Nanobody mutations against an Acidobacteriota exo-alpha-sialidase

This site asked a binder to deal with exposed strand backbone, hydrophobic patches and charges of both signs, all close together. Covering the nonpolar surface risked burying polar groups without a partner. The target was an exo-alpha-sialidase from Acidobacteriota, possibly just one domain of it, and the binder was a nanobody.

Target sequence: MGDTVESFETSNQTFKLRVDRHAEVGGFGAIAGAYYVFRSAPVGSDVWRDIMTFRHDDPNPIPRDQARFLNDHVAFVFMGWMYAVTTDSGASWSVWDSSRDLPKWRCCNYRLIQSVHLEADGTGTMTLNVIPDRGEVPQLRTKDFGRTWTV

Starting nanobody: QVQLVESGGGLVQAGGSLRLSCAASGRTSNIFTMGWFRQAPGKERDIVAAIRNRRGTTYYADSVKGRFTISRDNAKNTVYLQMNSLKPEDTAVYYCNAEPAFSRSPDSADSWGQGTQVTVSS

Predicted structure:
Amino acid sequence: MGDTVESFETSNQTFKLRVDRHAEVGGFGAIAGAYYVFRSAPVGSDVWRDIMTFRHDDPNPIPRDQARFLNDHVAFVFMGWMYAVTTDSGASWSVWDSSRDLPKWRCCNYRLIQSVHLEADGTGTMTLNVIPDRGEVPQLRTKDFGRTWTV
Amino acid sequence: QVQLVESGGGLVQAGGSLRLSCAASGRTSNIFTMGWFRQAPGKERDIVAAIRNRRGTTYYADSVKGRFTISRDNAKNTVYLQMNSLKPEDTAVYYCNAEPAFSRSPDSADSWGQGTQVTVSS
Repeated sequence: MGDTVESFETSNQTFKLRVDRHAEVGGFGAIAGAYYVFRSAPVGSDVWRDIMTFRHDDPNPIPRDQARFLNDHVAFVFMGWMYAVTTDSGASWSVWDSSRDLPKWRCCNYRLIQSVHLEADGTGTMTLNVIPDRGEVPQLRTKDFGRTWTV
Repeated sequence: QVQLVESGGGLVQAGGSLRLSCAASGRTSNIFTMGWFRQAPGKERDIVAAIRNRRGTTYYADSVKGRFTISRDNAKNTVYLQMNSLKPEDTAVYYCNAEPAFSRSPDSADSWGQGTQVTVSS
């Protein structure tokens, strides 16, 4: 894993999230790209837990809206075709992989998940970044904080 | 989980050619990079060549540049290593490798094939 070239941290009263972007990928040196690491920790702790990692063909700056809090217990992260959510202040994380649930998707587009909105009751929407050339408007809905998503 | 199956190894005289194949199955949508490593007896496993699954960008170790070519068949999730102008020092077990795009931890292991022997006689 190469050097960290960008970091973003955000917190609420109970836990914090961090995203690190690394410019290098292993021993491949000459292959451009980025390696993003998402982590959480309780406020006041310096012991970080891994949420997920994601390798991207392009070394884009960290999008600040990809790691967000809903309230003191709920937060979510996403990148590419992957989403993860906690409802217990980061003690555990549920991962949703779009390639498993919707096989007709154009997996695995690095920009597939465009945005996520959640409500306090666990309902919400996910907007997908697809080409709408056949009347398709790709939004998914959830009733469980994004543990599952349906059309 | 990605499963990798290599083929194409064997015995060849110096100056000859071989073509290795590595077929990927399983969660192939999660592959970021595929590549070839090799390990000679008593030595560490070294990178030989790699190809980015989607972008197609290639990498070659200096010792094989101009002699080896890595390529990918997108439809079959298969990578190939064309090895030309083989030398005795190319003798090794060659391993296919797949690096994931997504993992739960930075320490998550890559997927590896079982290896295929390449022996280059003088």

All structures and outcomes here were computed, and none was checked by experiment. Numbering runs sequentially along each chain, without an antibody scheme. Target residues are labelled as such, and all others belong to the nanobody.

In the starting model, CDR3 ran along the target strand from D50 to R55, while CDR2 and the framework met the target loop around F28. Each variant was built on the current lead, initially the starting design, and compared with it.

1. S29R/T33I/F102L changed two loops. In CDR1, S29 grazed target W81 and C108, and T33 rested on target F28; in CDR3, F102 lay against target M52, M82 and V95. The combination was predicted to be severely damaging and was dropped. No reliable pose emerged. Leucine may have filled the hydrophobic patch less well, but the mutations could not be separated.

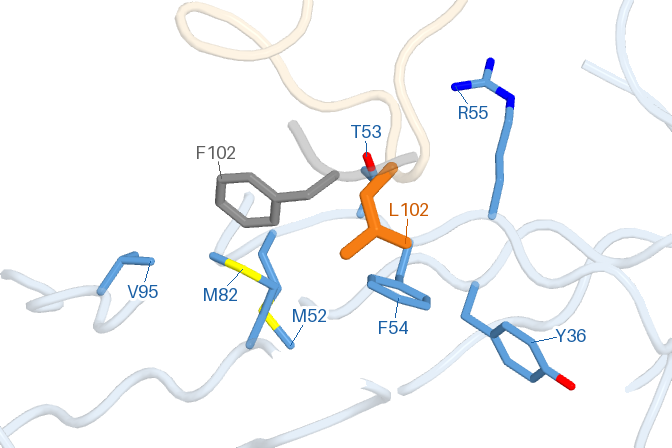
F102L, overlaid on the earlier pose near target M52, M82 and V95, with the old side chain gray, the new one orange and target residues blue. Here and below, any dashes link polar atoms that lie close in one sampled model; the description keeps to bonds found in a majority of the models.

2. E99R reversed the charge of a CDR3 glutamate that formed a salt bridge with target R55. The predicted effect was strongly positive, and this variant became the current lead. R99 paired with target E24, hydrogen-bonded to the backbone of target V25, and lay against target F28 and R55. Its long side chain and guanidinium group apparently gained enough there to outweigh the nearby positive charge of target R55.

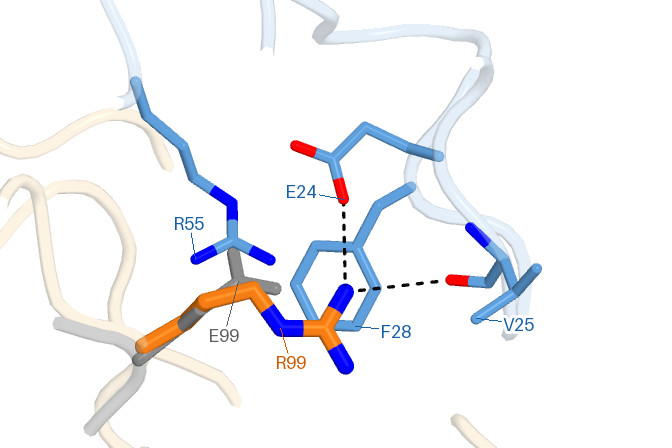
E99R with target E24, V25, F28 and R55.

3. T33P put proline into CDR1, where the threonine touched target F28 and I31. It was computed to be highly unfavorable, and the complex could no longer be modelled with confidence. Proline lacks an amide hydrogen and restricts the backbone, so it may have distorted the base of the loop.

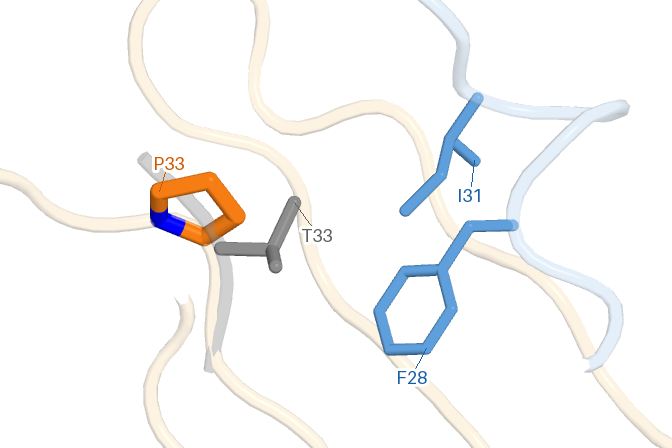
T33P, overlaid on the earlier pose beside target F28 and I31.

4. T33W/R52Y/Y59S altered T33, beside target F28 and I31, and two CDR2 residues. R52 hydrogen-bonded to the backbone of target I31, A32 and D57 and formed a salt bridge with the last, while Y59 touched target A30. A large negative effect was predicted. W33 only brushed target E24 and G26, Y52 met target A32, and S59 met target F28, which framework F37 no longer reached. Both the added bulk and the lost polar bonds were plausible causes.

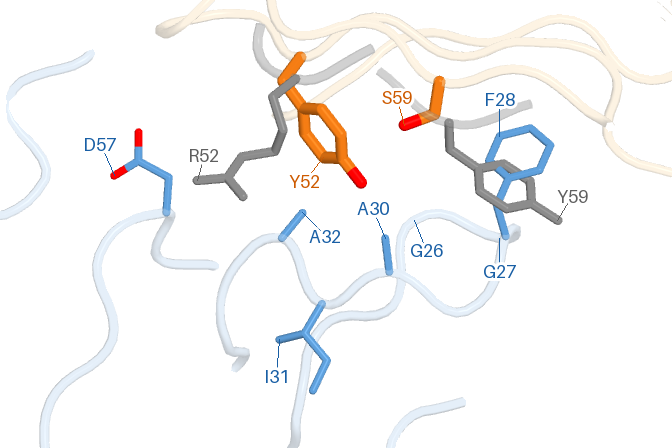
R52Y and Y59S near target F28, A30, I31, A32 and D57.

5. R52F replaced only that arginine, with its backbone hydrogen bonds and its salt bridge to target D57. This was predicted to be damaging. F52 sat against target I31 and A32, and the nanobody's R55 lost its salt bridges to target D57 and D58. An aromatic ring seemed a poor substitute for a positive hydrogen-bond donor beside this acidic loop.

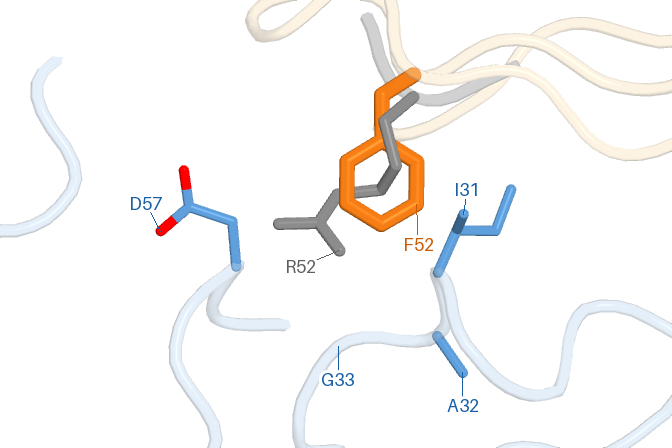
R52F with target I31, A32, G33 and D57.

6. F32R/R99V/F102G exchanged three large interface residues. F32, in CDR1, lay against target R55, H56 and Y110; R99 paired with target E24; and F102 covered target M52, F54, M82 and V95. The result was computed to be very unfavorable, with no dependable pose. Removing both rings along with the salt bridge probably cost too much, though each mutation's share was unknown.

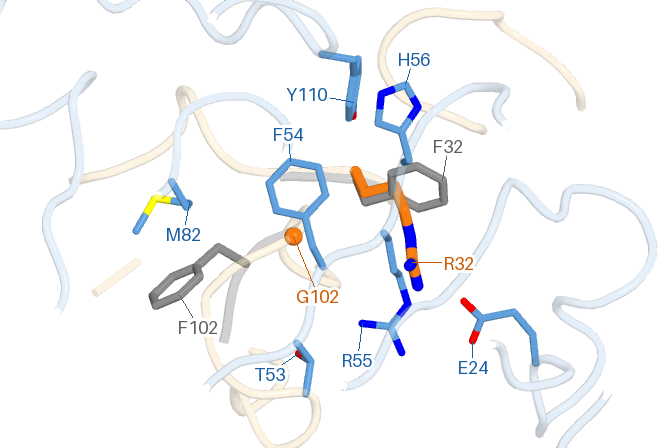
F32R and F102G, overlaid on the earlier pose near target F54, R55, H56, M82 and Y110.

7. A109S added a hydroxyl at a CDR3 position with no consistent target contact. It was predicted to be tolerated, with no real gain, and the current lead stood. The serine only grazed target R55, presumably too lightly to matter.

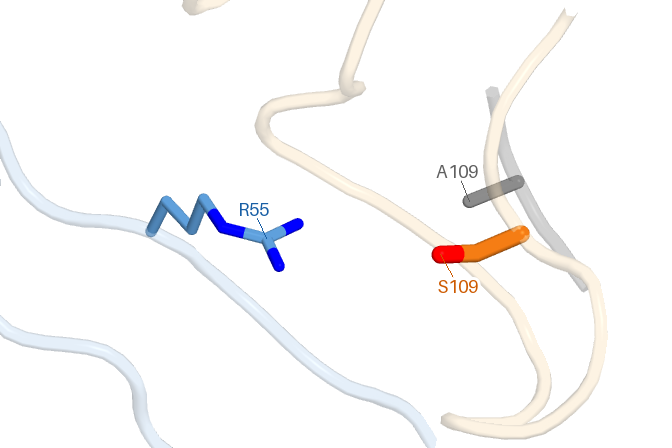
A109S beside target R55.

8. T33A/S103A/A109S combined that serine with two truncations. T33 touched target F28 and I31, and S103 in CDR3 bonded to target T53 through both backbone and side chain. The predicted effect was neutral, so nothing was carried forward. A33 still reached target F28, S109 again skimmed target R55, and A103 kept the backbone hydrogen bonds. The strand pairing therefore seemed to matter more than the hydroxyl at 103.

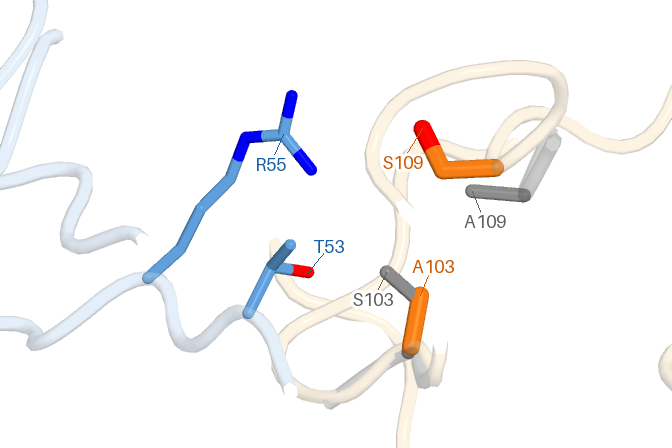
S103A and A109S with target T53 and R55.

9. S29D/T33A/T57N involved S29, against target C108; T33, against target F28 and I31; and T57 in CDR2, against target I31. The set was predicted to be tolerated but offered no advance. D29 and N57 kept their predecessors' partners, and A33 retained target F28. These modest contacts apparently accepted other compact side chains.

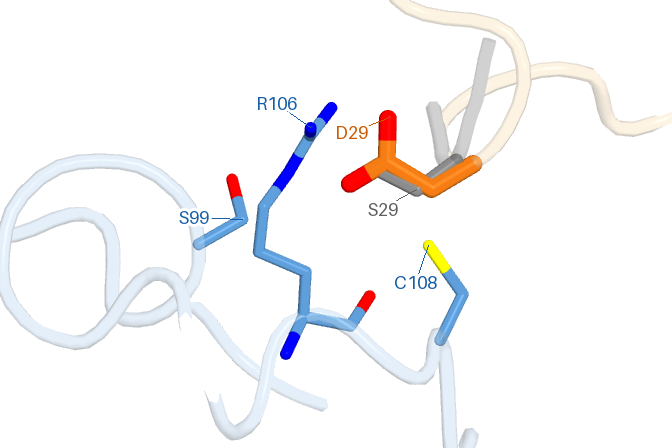
S29D near target S99, R106 and C108.

10. A101S/S103H/S105A reworked the CDR3 stretch along the target strand. A101 paired with the backbone of target R55 and touched target W81, S103 bonded to target T53, and S105 to target D50. The variant was computed to be markedly unfavorable. Yet the backbone pairing survived, S101 gained a hydrogen bond to target Y110, and A105 gained one to the backbone of target I51. The likelier explanation lay next door, where P106 lost its hold on target M1, V37 and D50.

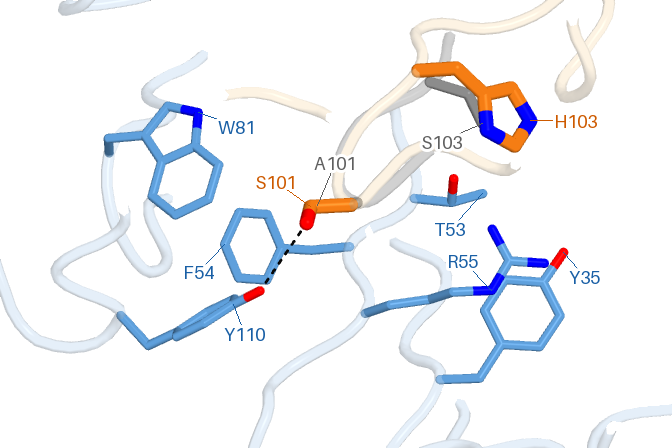
A101S and S103H with target T53, R55, W81 and Y110.

11. S29G removed the small side chain resting on target C108. The predicted effect was negligible, and the current lead was retained. Glycine stayed in faint contact with target W81 and C108, suggesting that the serine side chain contributed little.

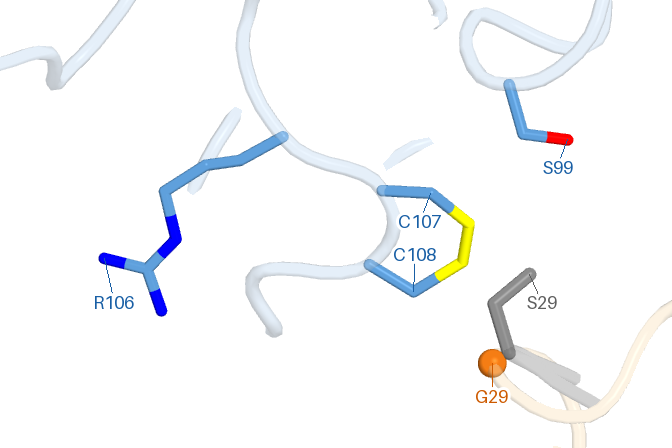
S29G near target S99, C107 and C108.

12. F32I swapped the ring lying against target R55, H56 and Y110 for a branched aliphatic group. It was predicted to be heavily damaging. Of those partners, I32 kept only target R55, and the nanobody's R54 also came away from target Y110. New contacts elsewhere did not compensate, probably because only a broad, flat side chain could span this surface.

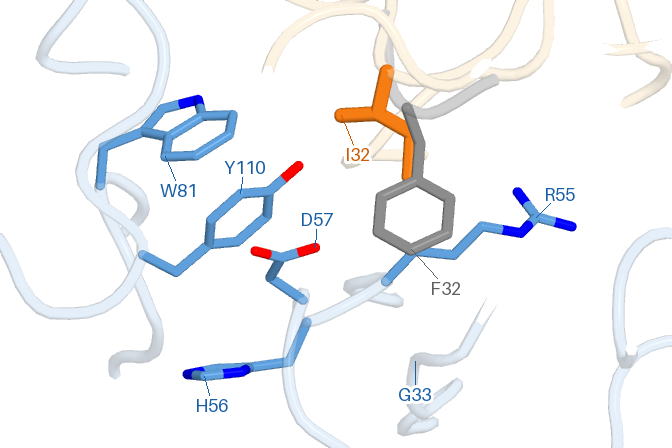
F32I with target R55, H56, D57 and Y110.

13. S29L enlarged the serine next to target C108. The predicted effect was strongly negative. The nanobody shifted, leaving L29 without a stable partner; R27 in CDR1 lost its salt bridge to target D97, and F32 left target R55. Since glycine and aspartate had been accepted, leucine was probably too bulky or too hydrophobic for this spot.

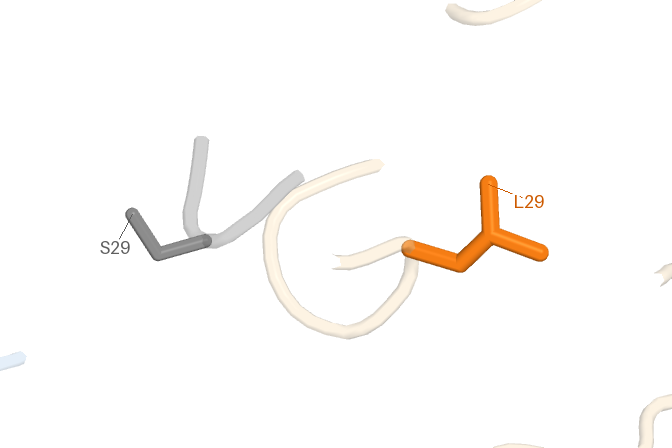
S29L, with the earlier binder overlaid on the variant's pose and no target residue near enough to be drawn.

14. N30D/T58Q/R104Y touched all three CDRs. N30 grazed target W81 and C108, T58 grazed target I31, and R104 hydrogen-bonded to the backbone of target I51 while lying on target V95. This was computed to be very unfavorable. D30 and Q58 remained peripheral, whereas Y104 met target M52 and V95 without the hydrogen bond. P106 again lost target M1, V37 and D50. The tyrosine was the natural suspect, although it was not tested alone.

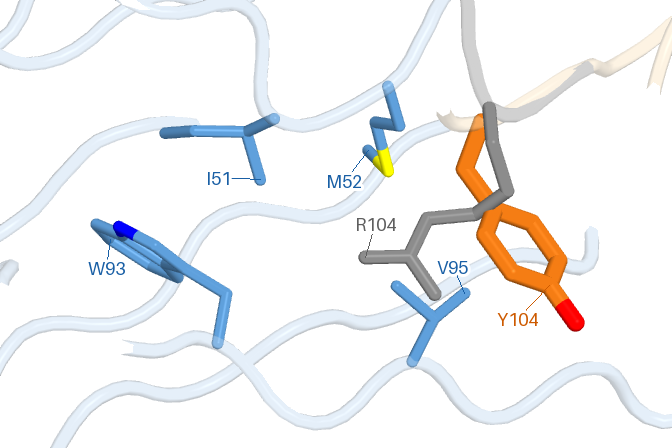
R104Y with target I51, M52, W93 and V95.

15. R99F placed a ring where arginine bonded to target E24 and V25 and lay against target F28 and R55. The mutation was predicted to be severely damaging, and no credible pose was found. Phenylalanine could supply neither the salt bridge nor the hydrogen bond, which suggested that arginine offered more than bulk.

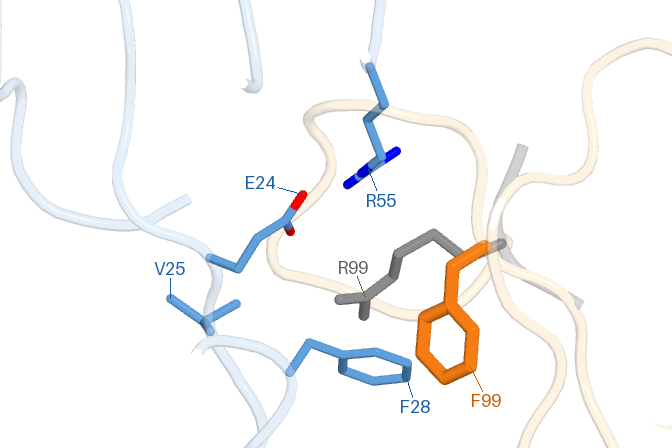
R99F, overlaid on the earlier pose near target E24, V25, F28 and R55.

16. F32Y added a hydroxyl to the ring against target R55, H56 and Y110. It was predicted to be tolerated, without displacing the current lead. Y32 kept those partners and hydrogen-bonded to the backbone of target G33 and H56, while R52 lost its bond to target A32. The preserved ring probably explained the difference from isoleucine; the extra hydrogen bonds brought no net benefit.

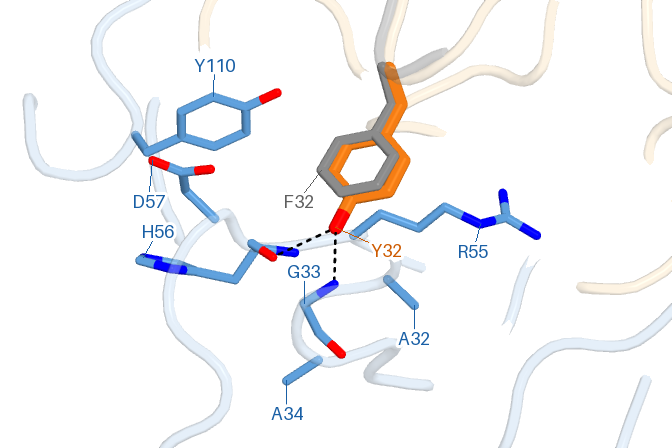
F32Y with target G33, R55, H56 and Y110.

17. P100F/D107E/A109S lay entirely in CDR3. P100 made a backbone hydrogen bond to target R55, and neither D107 nor A109 had a lasting contact. The combination was predicted to be advantageous and became the current lead. F100 kept the backbone bond, and S109 now hydrogen-bonded to target Y35 and, through its backbone, to target R55. This apparently outweighed E107 approaching the like-charged target D50 and R52 losing its salt bridge to target D57. Because A109S alone had been neutral, the other mutations may have repositioned the loop to let the serine engage.

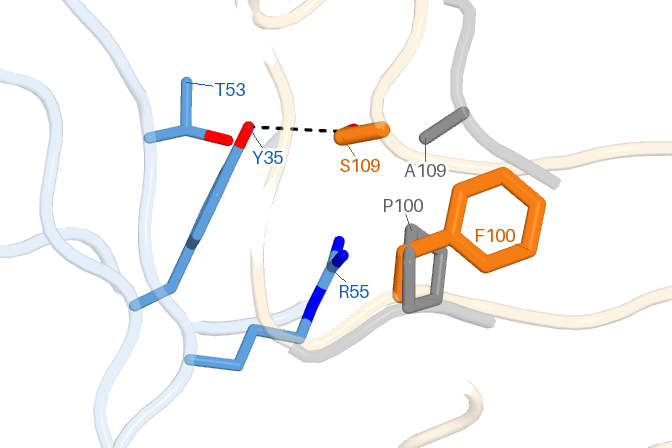
P100F and A109S with target Y35, T53 and R55.

18. R27Y/T33V/S105R changed R27, which bonded to target D97 and S99; T33, against target I31; and S105, against target D50. The predicted effect was essentially nil, and the mutations were not kept. Y27 hydrogen-bonded to target D97, V33 touched target F28, and R105 only skirted target D50 and T53. The salt bridge at 27 thus looked replaceable, at least in this combination.

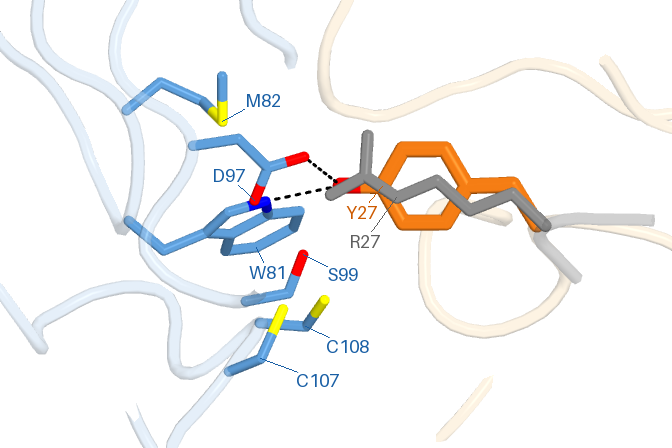
R27Y near target W81, D97 and S99.

The best design came from variant 17 and carried E99R/P100F/D107E/A109S. Its interface was modelled with confidence and was computed to be far more favorable than the starting one.

Final nanobody: QVQLVESGGGLVQAGGSLRLSCAASGRTSNIFTMGWFRQAPGKERDIVAAIRNRRGTTYYADSVKGRFTISRDNAKNTVYLQMNSLKPEDTAVYYCNARFAFSRSPESSDSWGQGTQVTVSS

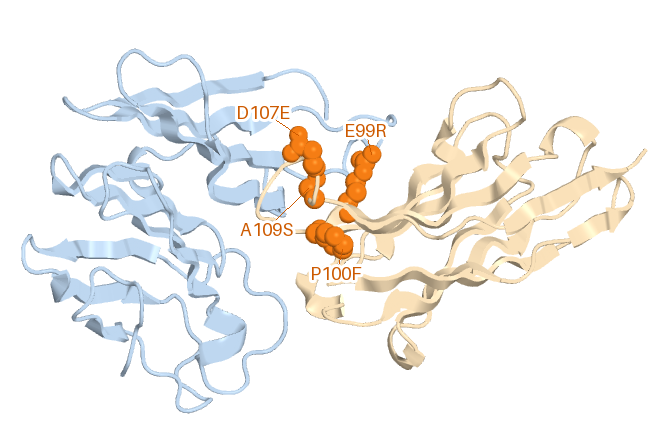
The final complex, with the target pale blue, the nanobody pale orange and the side chains that differ from the start shown as orange spheres.

For this target, the predictions favored a CDR3 paired with the backbone of target T53 and R55 and anchored by arginine at 99, which reached target E24 and V25. They favored an aromatic ring at 32, either phenylalanine or tyrosine, across target R55, H56 and Y110, and arginine over a ring at 52, beside target D57. Serine at 109 bonded to target Y35 in the company of F100 and E107. F102 on the hydrophobic patch around target M52, R104 at the backbone of target I51, and P106 on target M1 and V37 also seemed worth preserving, although none was mutated alone.

Compact side chains suited 29 and 33, and positions 27, 57, 103 and 105 allowed some variation. The predictions argued against leucine at 29, isoleucine at 32, proline at 33, and phenylalanine at 52 or 99, and against adding hydrogen bonds at the expense of the existing fit of CDR3.